A lone phenylalanine stands near one end of a helical site otherwise made of aliphatic, small and charged side chains. It belongs to the target, a nucleoside triphosphate pyrophosphohydrolase from an unclassified Markadamsvirinae virus, shown here as what may be a single domain. All structures and outcomes below were predicted by computer, and none was tested experimentally.

Target: MSEIHYDRLEVNPDIQKHVIQKVINERAHQDHKWGVQRHSPELWMSILMEEVGEAAKEVLEEKFSGYKSSGLYGELVQVAAVAIAILEQLEEERRGRA

Starting binder, 74 residues: QLTASELARLFRSLSRRARSKGLEAVAASLERFADRVEREADEFHRRFGEEAASAVIELYEGQFENFLELVERA

Structure prediction before any mutation:
Amino acid sequence: MSEIHYDRLEVNPDIQKHVIQKVINERAHQDHKWGVQRHSPELWMSILMEEVGEAAKEVLEEKFSGYKSSGLYGELVQVAAVAIAILEQLEEERRGRA
Amino acid sequence: QLTASELARLFRSLSRRARSKGLEAVAASLERFADRVEREADEFHRRFGEEAASAVIELYEGQFENFLELVERA
Repeated sequence: MSEIHYDRLEVNPDIQKHVIQKVINERAHQDHKWGVQRHSPELWMSILMEEVGEAAKEVLEEKFSGYKSSGLYGELVQVAAVAIAILEQLEEERRGRA
Repeated sequence: QLTASELARLFRSLSRRARSKGLEAVAASLERFADRVEREADEFHRRFGEEAASAVIELYEGQFENFLELVERA
């Protein structure tokens, strides 16, 4: 199978690595706090939509307070972590290990 | 535009529809959004004024539309 090779982007690769590590850490924290979660697609989507709404609220907070939002970064980490949890479940189902 | 109270009633109505389809956890989420829209619109109004409260209501109107599609297609 051929590998896909992408040209290097102009972004600093350490920034992306740092952000990805934050998401990985939050995924681990979720499992520690609540155990491994498996849900219907409908419930997973409602959970994801709630996190997106929290992120949007942080954007509004910054807009109207005049100060940078301290919570937007964290809410977006939550959005990504939930998406990863959903992908983990889908991948398990693909492999037949559900 | 809808008031926070009108939108909260829409979320609760959609929650009942979700429950009738057996989507109990989604229905619980919709009840939380109903409570949140009223509380958060009041909070933003108090802190930042009417424009901010209106922006919060608009945010929840978008969330309601997404939940409506989710429940209808389930």

The binder laid its second and third helices along the site, from the target's Glu42 to its Phe64 and Ser65. Every substitution was made in the binder, and each trial was built on and compared with the current lead, the best design up to that point.

The first trial, asparagine in place of Phe44 in helix 2, was computed to be unfavorable. The ring had rested against the target's Lys57, Leu60 and Glu61, whereas the small, polar asparagine made no lasting contact.

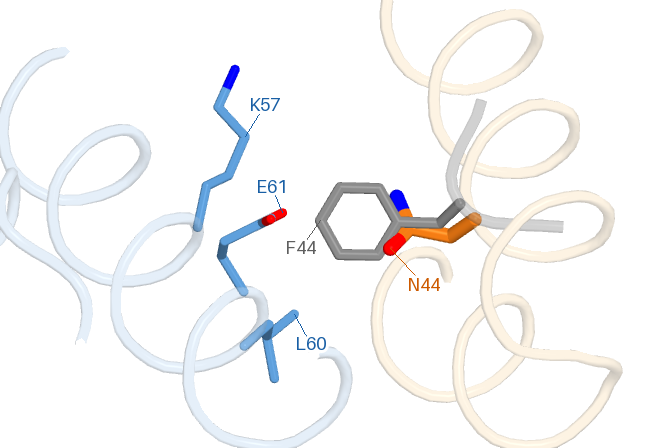
Asparagine in place of Phe44 by target Lys57, Leu60 and Glu61, with the old side chain gray, the new one orange and target residues blue. Only one of the repeated predictions is pictured each time, with dashes for its possible hydrogen bonds; a bond that most other predictions lack is treated as absent in the text.

Glutamate in place of Arg32, aspartate in place of Phe48, leucine in place of Ala52 and tyrosine in place of Phe67 were together expected to reduce affinity greatly. The binder could no longer be placed reliably, so its new contacts were unknown. Reversing the charge that had paired with target Glu50, or crowding and charging the pocket around target Phe64, may have contributed.

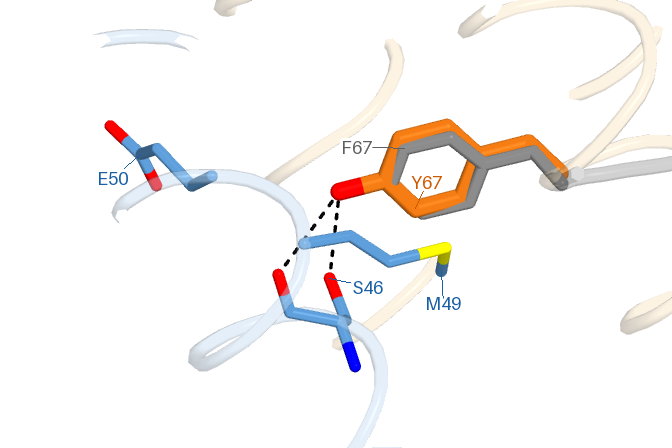
Tyrosine in place of Phe67, with target Ser46, Met49 and Glu50.

Leucine in place of Phe67, in helix 3, was expected to enhance affinity and gave a new lead. Like the ring, it touched the target's Ser46 and Met49. Binder Val26 and Ala74 gained contacts with target Leu43 and Glu42, respectively, while Leu23 lost Glu42. Perhaps the smaller side chain let this end settle more comfortably.

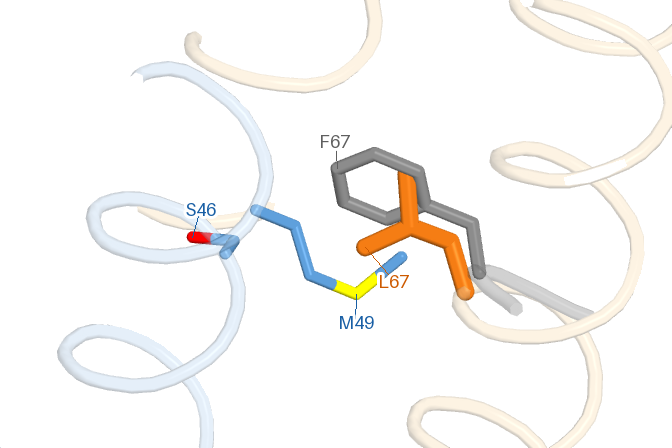
Leucine in place of Phe67, with target Ser46 and Met49.

Serine in place of Thr3, leucine in place of Arg17, glutamate in place of Ala25 and glycine in place of Arg36 were computed to be about neutral and were not kept. The first two lay outside the interface, and position 25 still touched target Leu43. Arg36's salt bridges to target Glu50 and Glu54 vanished, suggesting that they were dispensable.

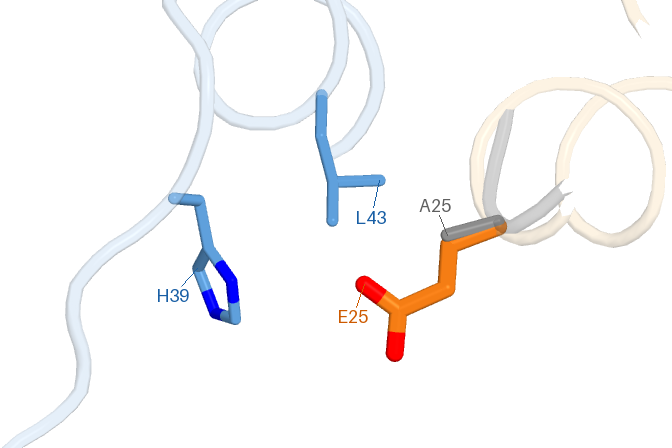
Glutamate in place of Ala25, with target His39 and Leu43.

The next trial put methionine in place of Leu23, tyrosine in place of Phe48, glutamine in place of Glu50 and isoleucine in place of Asn66. It was computed to be favorable and became the current lead. Met23 reached from its loop to target Glu42, Tyr48 added a hydrogen bond to target Glu61, and Ile66 offered target Met49 a nonpolar neighbor, although binder Leu67 lost touch with that methionine. Gln50 made no lasting contact. No one substitution could be credited.

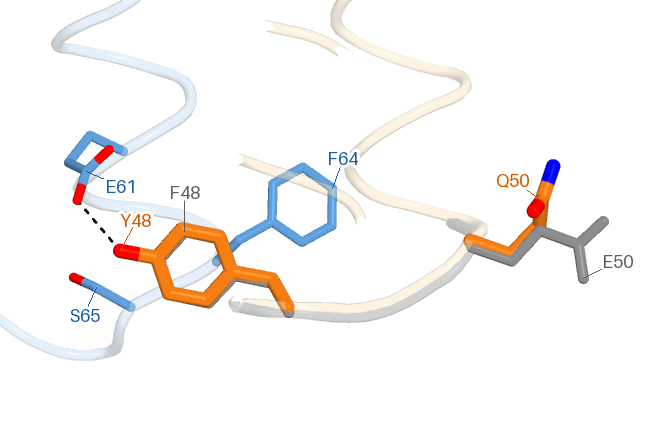
Tyrosine in place of Phe48 and glutamine in place of Glu50, with target Glu61, Phe64 and Ser65.

A large loss of affinity was expected from asparagine in place of Val26, tyrosine in place of Arg36, glutamate in place of Tyr48 and leucine in place of Ala55. Asn26 and Tyr36 formed hydrogen bonds to the target, and Leu55 kept the alanine's partners, target Leu60 and Phe64. Glu48, however, retained only Phe64, losing target Glu61 and Ser65. An acid probably made a poor replacement for a ring there.

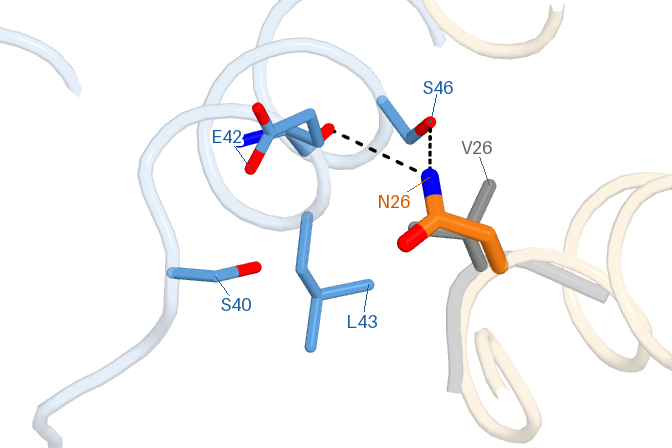
Asparagine in place of Val26, with target Ser40, Glu42, Leu43 and Ser46.

Tyrosine in place of Met23, lysine in place of Ser29, tryptophan in place of Tyr48 and isoleucine in place of Glu51 were computed to be unfavorable as a set. Tyr23 lost target Glu42, and Lys29 traded a hydrogen bond to target Ser46 for a salt bridge to target Glu50. Ile51 stayed against target Phe64, and Trp48 bonded to its backbone, but target Glu61 lost its bonds to binder positions 47 and 48.

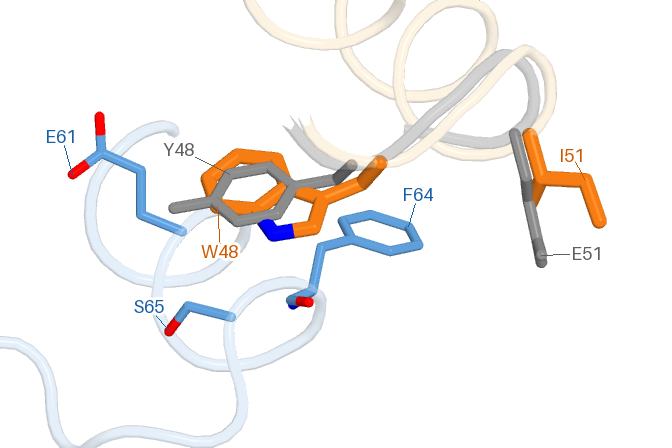
Tryptophan in place of Tyr48 and isoleucine in place of Glu51, with target Glu61, Phe64 and Ser65.

Phenylalanine in place of Tyr48 was expected to leave affinity about the same, and tyrosine stayed. The ring still met the target's Glu61, Phe64 and Ser65 without the hydrogen bond. The hydroxyl therefore seemed to add little, and the earlier gain probably owed more to the accompanying substitutions.

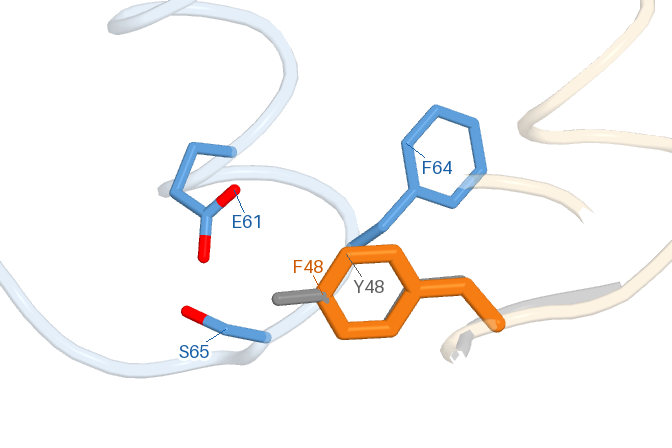
Phenylalanine in place of Tyr48, with target Glu61, Phe64 and Ser65.

Valine in place of Phe44 was expected to reduce affinity. It touched target Phe64 but gave up Lys57, Leu60 and Glu61. Being nonpolar was apparently not enough without the ring's reach.

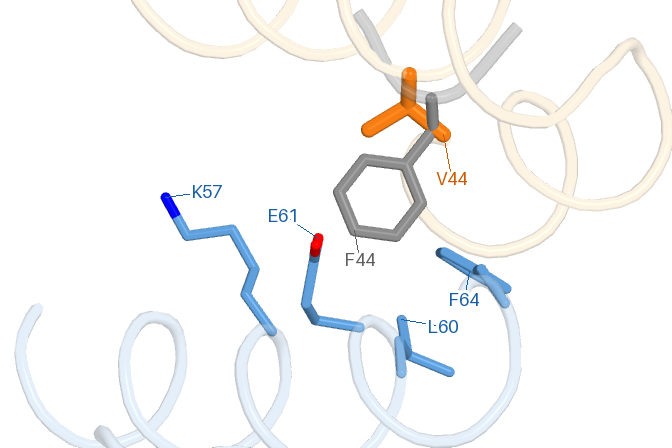
Valine in place of Phe44, with target Lys57, Leu60, Glu61 and Phe64.

Leucine in place of Phe33, asparagine in place of Arg36, glutamate in place of Ala52 and methionine in place of Leu59 were computed to be strongly unfavorable. No trustworthy binding arrangement emerged. In the current lead, Phe33 had covered target Met49 and Glu50, Ala52 had sat against target Phe64, and Leu59 against target Ala56. Disturbing several nonpolar contacts at once may have been too much.

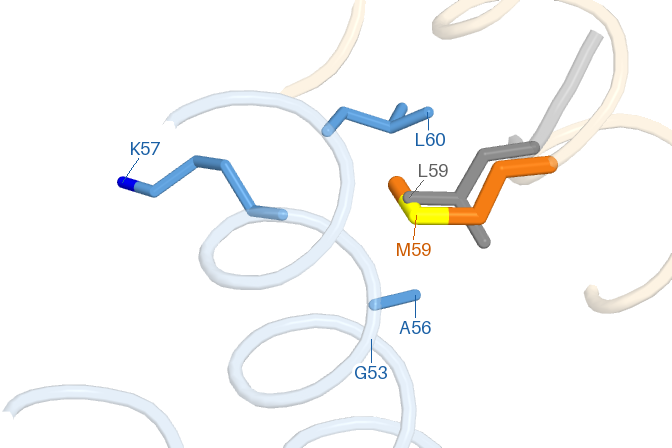
Methionine in place of Leu59, with target Gly53, Ala56, Lys57 and Leu60.

Affinity was expected to fall sharply with leucine in place of Phe44, serine in place of Tyr48, serine in place of Ala55 and glycine in place of Val56. Among target residues, Leu44 kept only Glu61, Ser48 only Phe64 and Ser55 only Leu60. The nonpolar cover was thinner, and glycine may also have loosened helix 3.

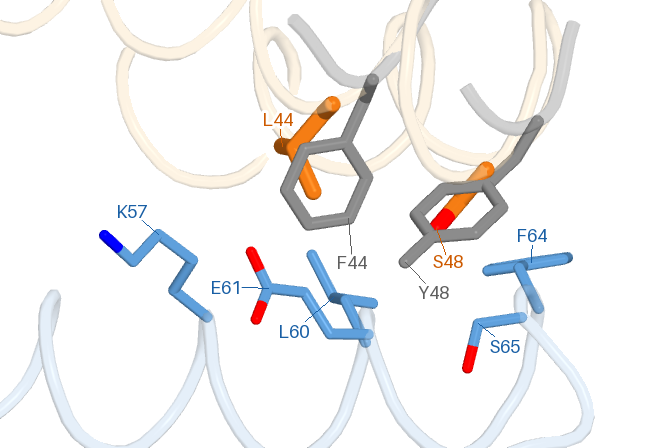
Serine in place of Tyr48 and leucine in place of Phe44, with target Lys57, Leu60, Glu61, Phe64 and Ser65.

Glycine in place of Arg36 and aspartate in place of Glu40, both in helix 2, were computed to be favorable and were carried forward. The shorter acid kept the salt bridge to target Lys57 and no longer lay close to target Glu54, possibly easing repulsion. Yet Arg36's salt bridges were gone and binder Arg39 approached the similarly charged Lys57, so the contacts explained the gain only in part.

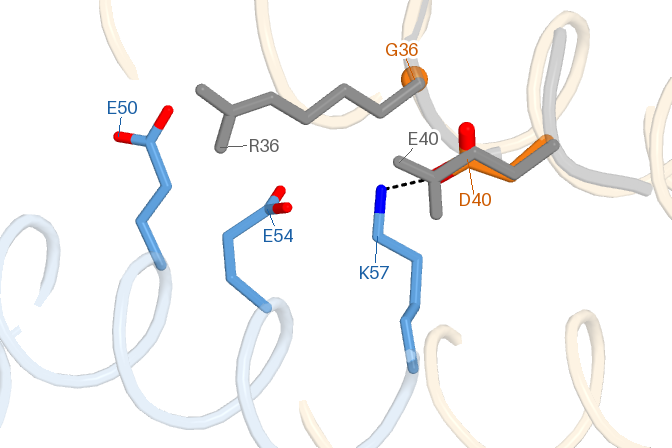
Aspartate in place of Glu40 and glycine in place of Arg36, with target Glu50, Glu54 and Lys57.

Leucine in place of the binder's own Glu61, in helix 3, was computed to be roughly neutral and was dropped. Neither side chain had a lasting contact with the target.

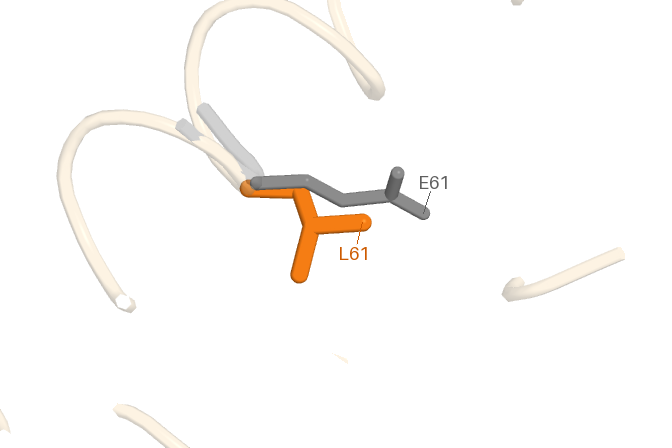
Leucine in place of binder Glu61, with no target residue near enough to draw.

Tyrosine in place of Phe44 and tryptophan in place of Tyr60 were expected to reduce affinity substantially. Tyr44 formed hydrogen bonds to target Glu61 and the Lys57 backbone, while Trp60 met target Gly53, where the old ring had only grazed Lys57. Either bulkier side chain may have strained the fit, but the contacts did not reveal the cause.

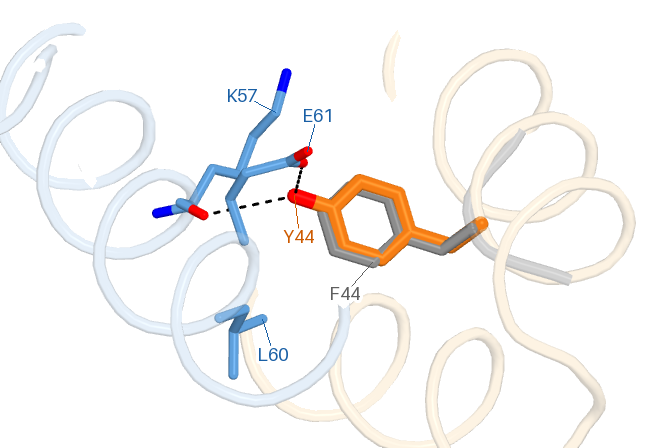
Tyrosine in place of Phe44, with target Lys57, Leu60 and Glu61.

Little change in affinity was expected from methionine in place of Gln1 and valine in place of Leu70, and neither was kept. Position 1 stayed clear of the target. Val70, late in helix 3, still touched target Met45 and added Glu42, suggesting that either aliphatic residue would serve.

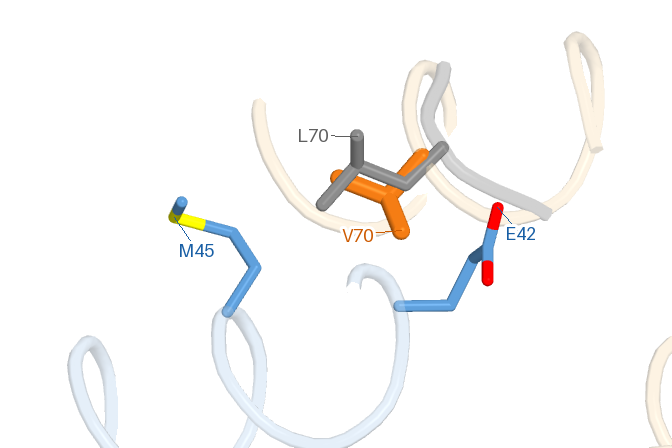
Valine in place of Leu70, with target Glu42 and Met45.

Histidine in place of Arg32, leucine in place of Phe33, isoleucine in place of Phe44 and aspartate in place of Tyr48 were computed to be highly unfavorable. The salt bridge to target Glu50 became a hydrogen bond, Leu33 and Ile44 had no lasting hold, and Asp48 put negative charge beside target Glu61. Helix 2 had lost much of its aromatic face.

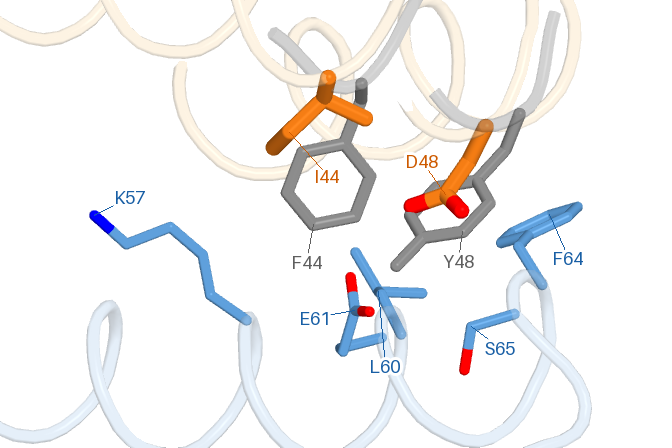
Aspartate in place of Tyr48 and isoleucine in place of Phe44, with target Lys57, Leu60, Glu61, Phe64 and Ser65.

The best design overall was thus the one carrying Met23, Gly36, Asp40, Tyr48, Gln50, Ile66 and Leu67. Its interface was modelled with confidence, and it was computed to be far more favorable than the starting binder.

Final binder: QLTASELARLFRSLSRRARSKGMEAVAASLERFADGVERDADEFHRRYGQEAASAVIELYEGQFEILLELVERA

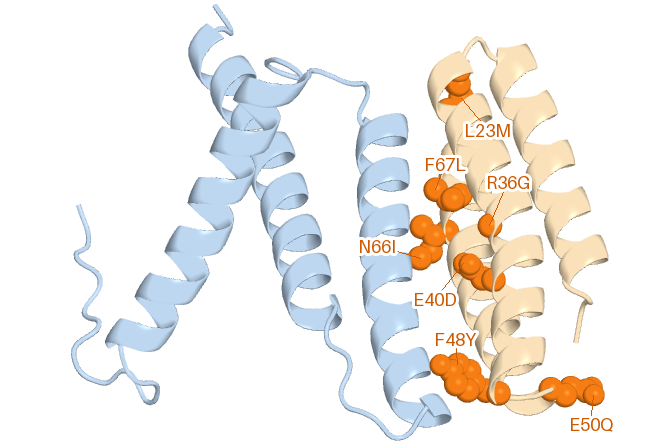
The final complex, with the target pale blue, the binder pale orange and side chains that differ from the start as orange spheres.

The predictions favored aromatic cover for the target's Leu60, Glu61 and Phe64: phenylalanine at binder position 44, and tyrosine or phenylalanine at 48. Around target Ser46 and Met49, they preferred leucine to phenylalanine at 67. Ile66 and Met23 came with a gain, though neither was tested alone, and position 70 accepted leucine or valine. The best design also kept Phe33 over target Met49, alanines at 52 and 55 beside target Phe64, and salt bridges from Arg32, Asp40 and Arg47 to target Glu50, Lys57 and Glu61, while Arg36 seemed expendable. The clearest thing to avoid was a smaller side chain at 44. Acids or serine at 48, leucine at 33 and larger residues at 52 also looked risky, although they appeared only in combinations.